The target is large ribosomal subunit protein uL18 from Xanthomonas oryzae pv. oryzae. The site spans its arginine-rich N-terminal helix, the face of a neighbouring β-sheet and the loops around that sheet.

Target sequence: MSINKNIARLRRAKSTRSHIRELGVARLSVLRTGQHLYAQVFTADGSKVIAAANTLQADVKDGLKNGKNSDAAVKVGKLIAERAKAAGIEKVAFDRSGYRYHGRIKALADAAREGGLQF

The starting design is a 92-residue minibinder with four helices: SDAEFLREISRARTEVNKHFGIDAMLFEPLRDDIDRAIDGLNRVVDEGSEEGLEEFARHSRRVIRRLRERGEEEHARDLERARRNFLRILSA

Predicted complex (target, then binder):
């Protein structure tokens, strides 16, 4: 069964992965589901969330009447930048998860850059 | 090659953890199962842990089931797709 082979591969790679992890850049990931946007900053290897923000949080909804997607995306972008910087992260690689770079995704990314994230 | 496999499995882990992160934020009662699934997933990829694989398989399946019980079909389907892809790569 190939799973035993692949488990062995992962065990052999253990020390090498540790070195790569330290050299990698944190990743800003976005995901859209239904009417909401979710932003997360991950460690380079994707194992741990360092910071997160979404359109359902009270901080984002404050001052929004109808939840217009671009306005909410701007607030999420500013919030994820603030939280990432508070965790010591300024430089990220942007992962738009296959979404096209326009609309809400662009608004979030632009706001995150204005908030000080470098990508 | 080993390098190609390591890149694929790392990307697949990331996709699963994206969905876990969202579900943990949205569905507090599921957080314990989610946290255990994340820990197992990371131990598989980082250490080749068979115990981690069992924990991941068990708790991620339970998270999917509990999402469906709550009527959260979109979240359940997205997590199920990511879970299936990870397991496919691990078994390839």
């Amino acid at each position: 069964m190939s799973i035993n082979k692949n488990i062995a591969r992962l065990r052999r790679a253990k020390s090498t992965r540790s070195h790569i992890r330290e050299l990698g850049v944190a990743r800003l990931s976005v995901l859209r589901t239904g009417q909401h946007l979710y932003a997360q900053v991950f460690t380079a290897d994707g194992s741990k969330v360092i910071a997160a923000a979404n359109t359902l949080q009270a901080d984002v909804k404050d001052g929004l009447k109808n939840g217009k997607n671009s306005d909410a995306a701007v607030k999420v972008g500013k919030l994820i930048a603030e939280r990432a910087k508070a965790a010591g992260i300024e430089k990220v690689a942007f992962d738009r998860s296959g979404y096209r770079y326009h609309g809400r995704i662009k608004a979030l990314a632009d706001a995150a850059r204005e908030g000080g994230l470098q990508f | 090659s080993d390098a190609e496999f390591l890149r694929e499995i790392s990307r697949a882990r990331t996709e699963v953890n994206k969905h876990f992160g969202i579900d943990a934020m949205l569905f507090e009662p599921l957080r314990d199962d989610i946290d255990r699934a994340i820990d197992g997933l990371n131990r598989v990829v980082d250490e080749g842990s068979e115990e981690g694989l069992e924990e991941f398989a068990r708790h991620s399946r339970r998270v999917i089931r509990r999402l469906r019980e709550r009527g959260e079909e979109e979240h359940a389907r997205d997590l199920e797709r990511a879970r299936r892809n990870f397991l496919r790569i691990l078994s390839a």

Binder helix 1 runs from the target's helix, past the loop at target D45, G46 and S47, to the sheet around target L31, Y38 and F42. The other binder helices add contacts alongside it. Each step applies several mutations to the running best binder. All structures and binding effects here are model predictions, and experiments might show something different.

In step 1 the binder is changed by L26F, N42L and L90I. What follows for predicted binding is a large impairment. In the starting design, binder L26 rests against target Y38, binder N42 hydrogen-bonds to the backbone of target S47, and the backbone of binder L90 bonds to target N6. Leucine cannot make asparagine's side-chain hydrogen bond, which may contribute, but the variant cannot be placed reliably on the target.

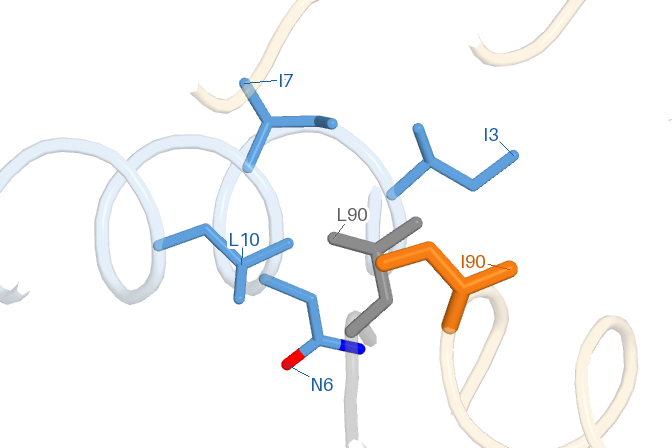
L90I beside target I3, N6, I7 and L10, with the old side chain gray, the new one orange and target residues blue. Only one of the repeated predictions is pictured each time, with dashes for its possible hydrogen bonds; the text counts only contacts that most of the models share.

In step 2, L26A, D46L and E50N render the binder far less potent in predicted binding. Alanine shortens the side chain that meets target Y38, and D46L removes the charge behind a salt bridge to target R21. Binder E50 only grazes the target's helix. Losing two acids near so basic a surface is plausibly costly, though the new contacts are uncertain.

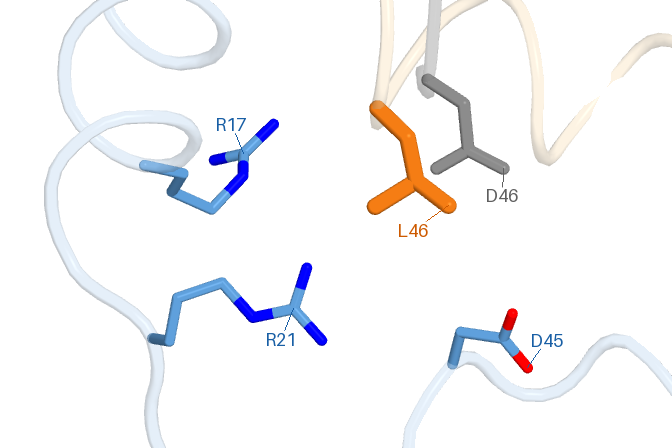
D46L with target R17, R21 and D45.

Step 3 evaluates S10I, I22V and A92H. This binder is predicted to bind more strongly than the running best, and all three mutations carry forward. Binder I10 packs against target D45, which serine hardly reached, while the smaller V22 keeps the contacts with target L31 and Y38. Binder H92 gives up a backbone hydrogen bond to target N6. Elsewhere, binder L6 gains packing against target T16 and R17. Closer seating of helix 1 may explain the gain, but no single mutation can be credited.

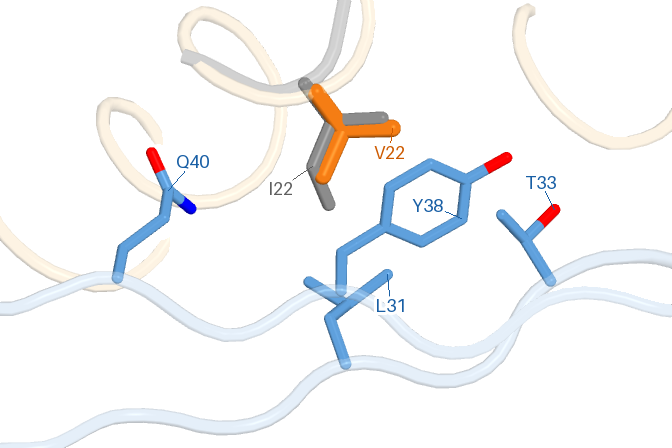
I22V among target L31, T33, Y38 and Q40.

In step 4, it seems from the prediction that the S1H, E74H and H92W variant binds less strongly than the running best. Binder H1 loses a backbone hydrogen bond to target R9, and binder H74 loses glutamate's bonds to target T33 and G34. The backbone of binder W92 picks up a bond to target N6, apparently too little to compensate.

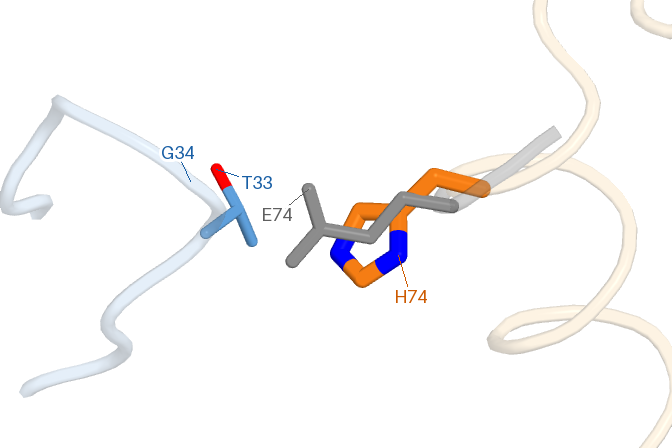
E74H beside target T33 and G34.

Step 5 changes the binder by D46G, E47D and L90R, and predicted binding falls sharply. Binder D46 forms salt bridges with target R17 and R21 in the running best. Glycine cannot do this and also tends to weaken helices, while L90R puts a positive charge near the target's basic helix. Either could matter, but no dependable bound arrangement emerges.

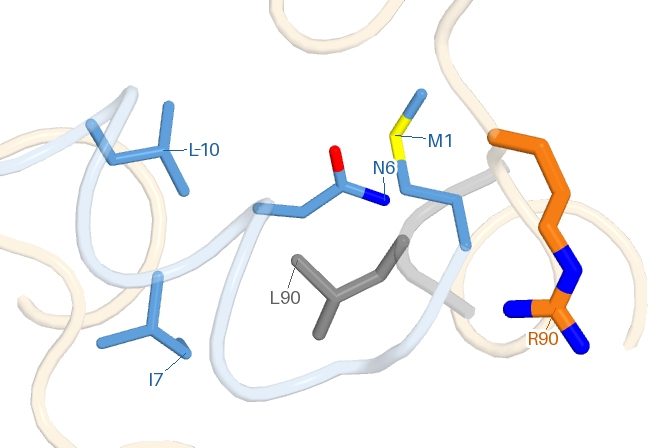
L90R laid onto the earlier design's pose, with target M1, N6, I7 and L10.

In step 6, S1K, E47K and D78P make the binder less potent in modelled binding. Binder K1 keeps the backbone bond to target R9, K47 stays at the fringe of target R11 and R17, and P78 loses only a glancing contact with target T33. These contacts explain little. Added positive charge, or a proline within binder helix 4, may be responsible.

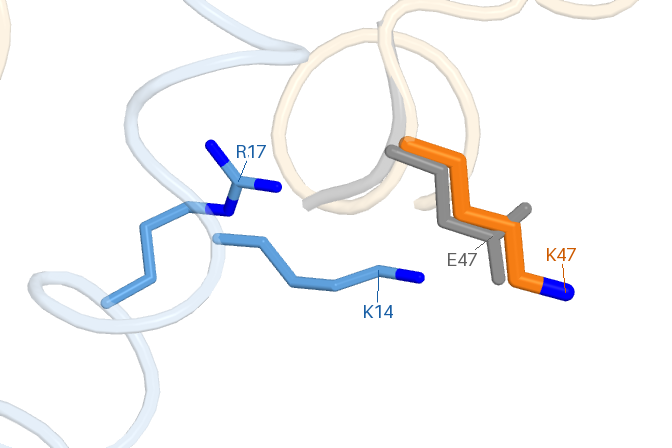
E47K near target K14 and R17.

Step 7 evaluates L26I, E74D and S91P. This binder is expected to bind about as strongly as the running best, which stays in place. Binder I26 meets target Y38 as leucine did. The shorter D74 no longer reaches target T33 or G34, although binder H75 gains a hydrogen bond to that threonine. The bonds made by binder E74 therefore look replaceable.

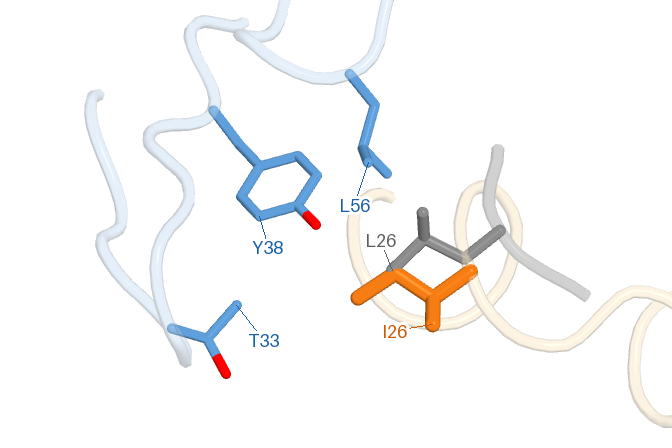
L26I with target T33, Y38 and L56.

In step 8, the V22F, V45F and G48W variant appears in the model to bind far less strongly than the running best. Binder F22 spreads beyond valine's partners, target L31 and Y38, across more of the sheet. Binder F45 and W48 add packing against target L10 and R17. Meanwhile binder R13 loses its bond to the backbone of target D45, and binder N17 leaves target F42. The added bulk may disturb the seating of helix 1, so more contact need not mean a better fit.

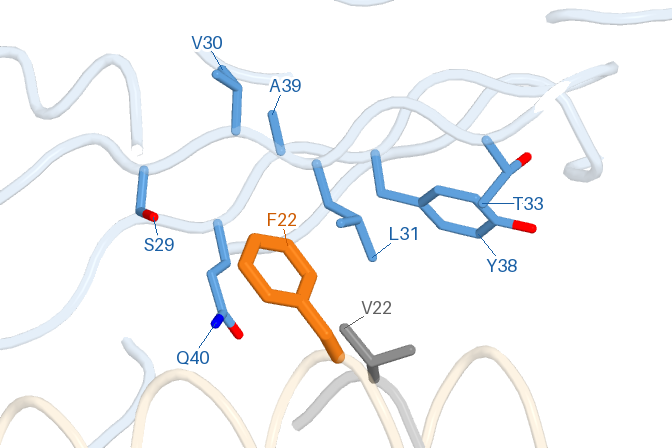
V22F against target S29, V30, L31, Y38, A39 and Q40.

In step 9 the binder is changed by N17L, K18T and V22M. The predicted result is a large loss of binding. Binder L17 still touches target F42 but lacks asparagine's hydrogen bond to the backbone of target G46. Binder T18 loses lysine's salt bridge to target D95 and its bond to target S97, while M22 keeps valine's partners. The missing polar contacts are a likely cause.

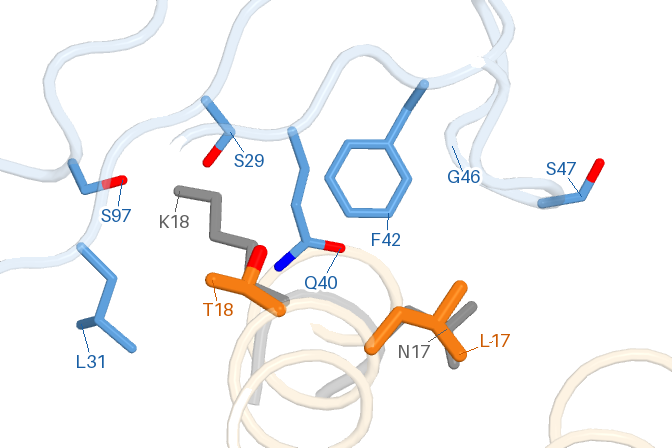
K18T and N17L with target S29, L31, Q40, F42, G46 and S97.

In step 10, I9V, H19F and E74Y leave the binder about equally potent in predicted binding, and none is kept. Binder V9 settles against target L10, and F19 lies on target L31 as histidine did. Binder Y74 makes no lasting contact, again suggesting that the bonds to target T33 and G34 are dispensable.

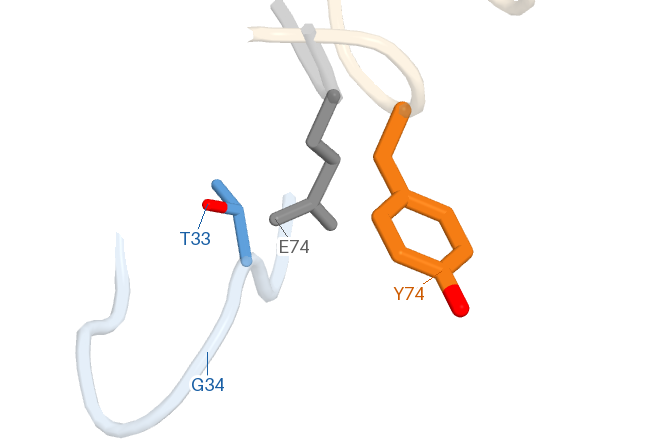
E74Y beside target T33 and G34.

Step 11 evaluates G21R, V22M and D78E. This binder is computed to bind more weakly than the running best. Binder R21 reaches target F42, V49 and the backbone of G46 and S47, which glycine could not. However, M22 slips off target L31 and Y38, and binder I10 and R13 each lose a contact with target D45. The arginine's new contacts may come at the expense of existing ones.

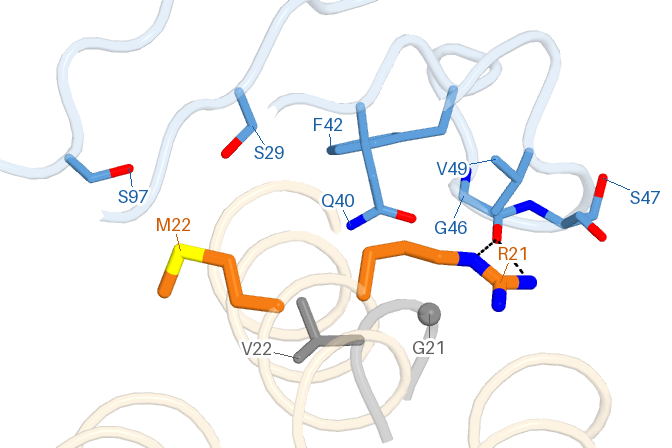
G21R and V22M with target S29, Q40, F42, G46, S47 and V49.

In step 12, the prediction suggests that the I9V, D46E and D78I variant binds less strongly than the running best. Binder E46 retains aspartate's salt bridges to target R17 and R21, V9 packs against target L10, and I78 has no steady partner. A few contacts vanish elsewhere, including binder N17 with target F42, but similar losses are tolerated in step 10, so the cause is unclear.

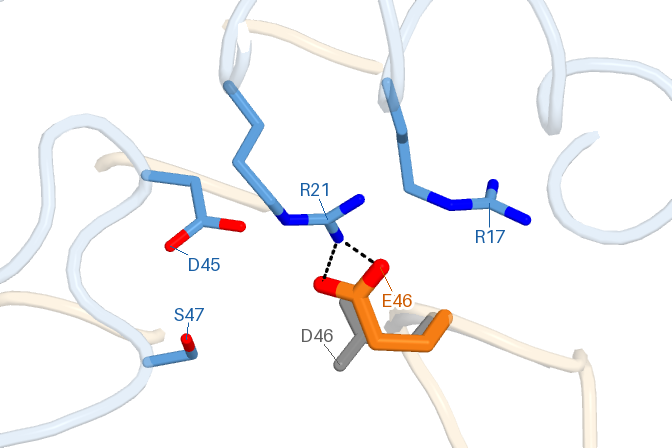
D46E with target R17, R21, D45 and S47.

Step 13 changes the binder by G21K, L26Y and V45R. What follows is a severe impairment of predicted binding, with no trustworthy placement on the target. Beforehand, binder G21 lies near target Q40, L26 against target Y38, and the V45 backbone bonds to target R17. An arginine so close to that target arginine might be repelled.

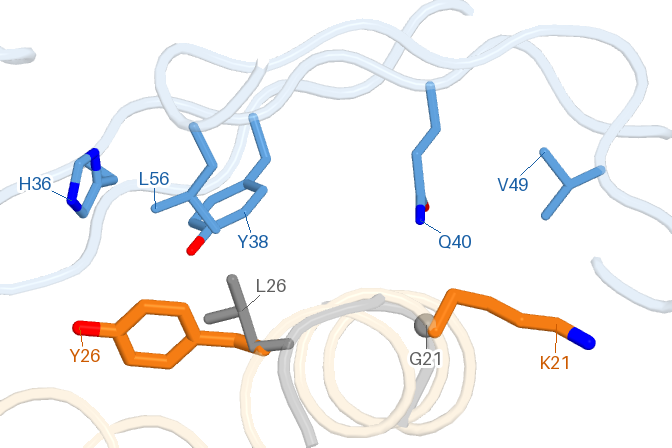
L26Y and G21K with target H36, Y38, Q40, V49 and L56.

In step 14, S1D, I10Y and T14Q render the binder far more potent in predicted binding, and this becomes the running best. Binder Y10 keeps the contact with target D45 and extends to target I20, which binder L6 now also meets. Where threonine only rested on target G46, binder Q14 also hydrogen-bonds to target R27 and D95 and packs against target R27 and F42. Binder D1 preserves the backbone bond to target R9. The longer reach at positions 10 and 14 plausibly adds both hydrophobic burial and polar pairing, though their shares cannot be separated.

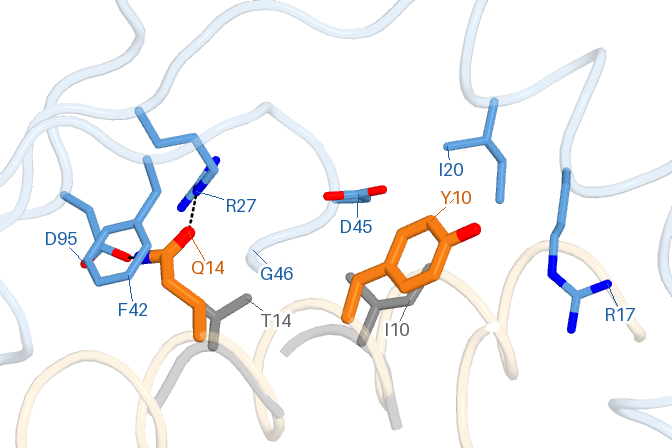
T14Q and I10Y with target R17, I20, R27, F42, D45, G46 and D95.

Step 15 evaluates D1S, Y10R and V44L. This binder is predicted to bind much more weakly than the running best. Binder R10 trades tyrosine's packing against target I20 and D45 for a position near the like-charged target R17. Binder L6 also leaves target T16, R17 and I20, and S1 loses the bond to target R9. Although L44 gains contact with target L10, repulsion and lost packing probably dominate.

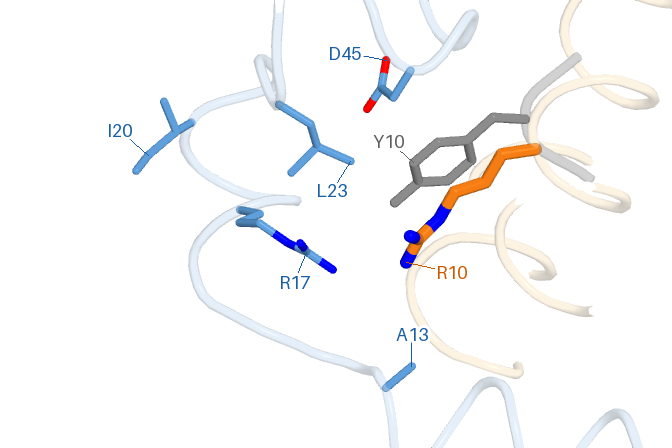
Y10R among target A13, R17, I20, L23 and D45.

In step 16, the D2Y, F5N and Q14L variant seems, as modelled, to bind far less strongly than the running best. Binder Y2 swaps a salt bridge to target R9 for packing and a bond to its backbone, and N5 largely loses phenylalanine's contacts with target N6, R9 and L10. Binder L14 still meets target F42 and G46 but cannot hydrogen-bond to target R27 or D95. This fits a need for a polar tip at position 14, though the other losses may matter as much.

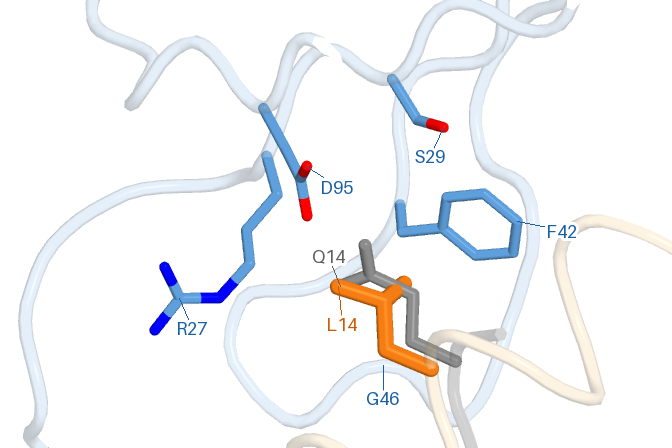
Q14L with target R27, S29, F42, G46 and D95.

In step 17 the binder is changed by H19N, L26I and D46S, and computed binding drops steeply. Before the change, binder H19 lies on target L31, L26 only brushes the sheet, and the D46 backbone bonds to target R17. The variant's position is too uncertain to read contacts from. Since L26I is tolerated in step 7, the other two mutations are the likelier causes.

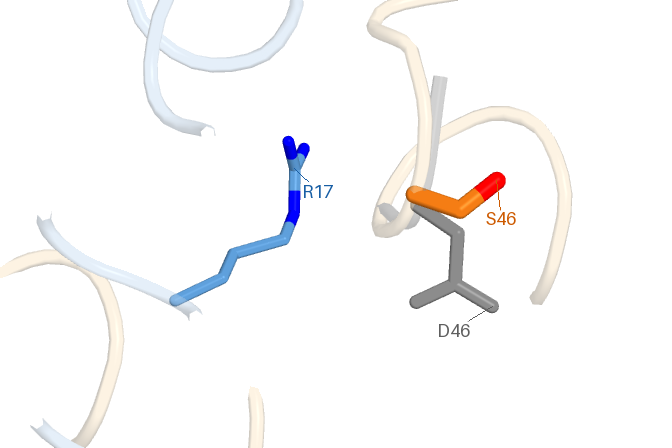
D46S laid onto the earlier design's pose, beside target R17.

In step 18, R13N, D46Q and L90Y make the binder much less potent in predicted binding. Binder N13 bonds to the target loop's backbone but loses arginine's packing there and its salt bridge to target D45. Binder Q46 gains a bond to target S47 while shedding its charge, and Y90 keeps contact with target I7 but leaves I3. The new hydrogen bonds apparently do not replace the lost charges and packing.

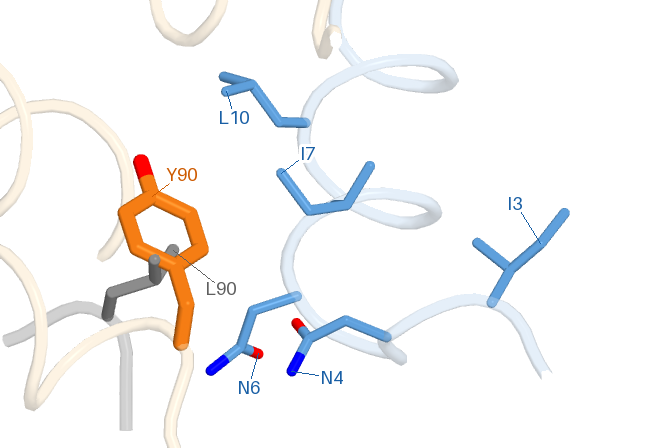
L90Y with target I3, N4, N6, I7 and L10.

Step 19 evaluates F5Y, I9T and R11E. This binder is expected to bind more weakly than the running best. Binder Y5 and T9 keep the contacts of the residues they replace. Binder E11 loses arginine's packing against target R27 and its hydrogen bond to the backbone of target A44. Those contacts may be worth more than relieving the like-charge pairing with target R27.

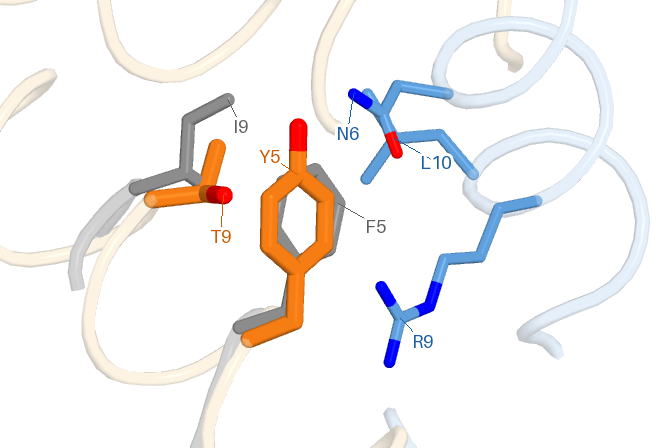
F5Y and I9T beside target N6, R9 and L10.

The overall best is the design from step 14, predicted to bind far more strongly than the start, with a confidently modelled interface. Relative to the start it carries S1D, S10Y, T14Q, I22V and A92H.

Final sequence: DDAEFLREIYRARQEVNKHFGVDAMLFEPLRDDIDRAIDGLNRVVDEGSEEGLEEFARHSRRVIRRLRERGEEEHARDLERARRNFLRILSH

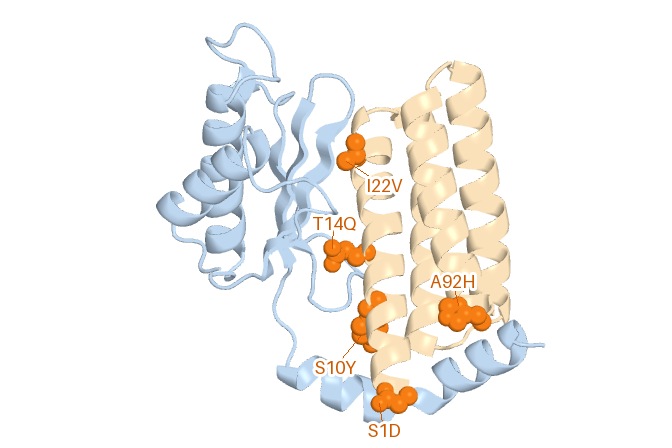
The whole final complex, with the target pale blue, the binder pale orange and side chains that differ from the start as orange spheres.

The predictions favor an interface carried by binder helix 1, although each preference is inferred from mutations made in groups. Against the target's helix, they favor an acid at binder position 2 for target R9, hydrophobic binder F5 and L6, and a tyrosine at 10 that spans target I20 and D45. In the middle they favor polar side chains with enough reach: binder R11, R13 and N17 for the target loop from A44 to S47, binder Q14 for target R27 and D95, and binder K18 for target S97. Over target L31 and Y38, a compact hydrophobic residue such as valine suits position 22.

Outside helix 1, the predictions favor keeping binder D46 and L90, since every variant that replaces either fares worse, while position 74 appears more forgiving. They disfavor new positive charge facing the target's basic helix, bulky aromatics added together at 22, 45 and 48, and hydrophobic replacements for the hydrogen-bonding side chains at 14, 17 and 42.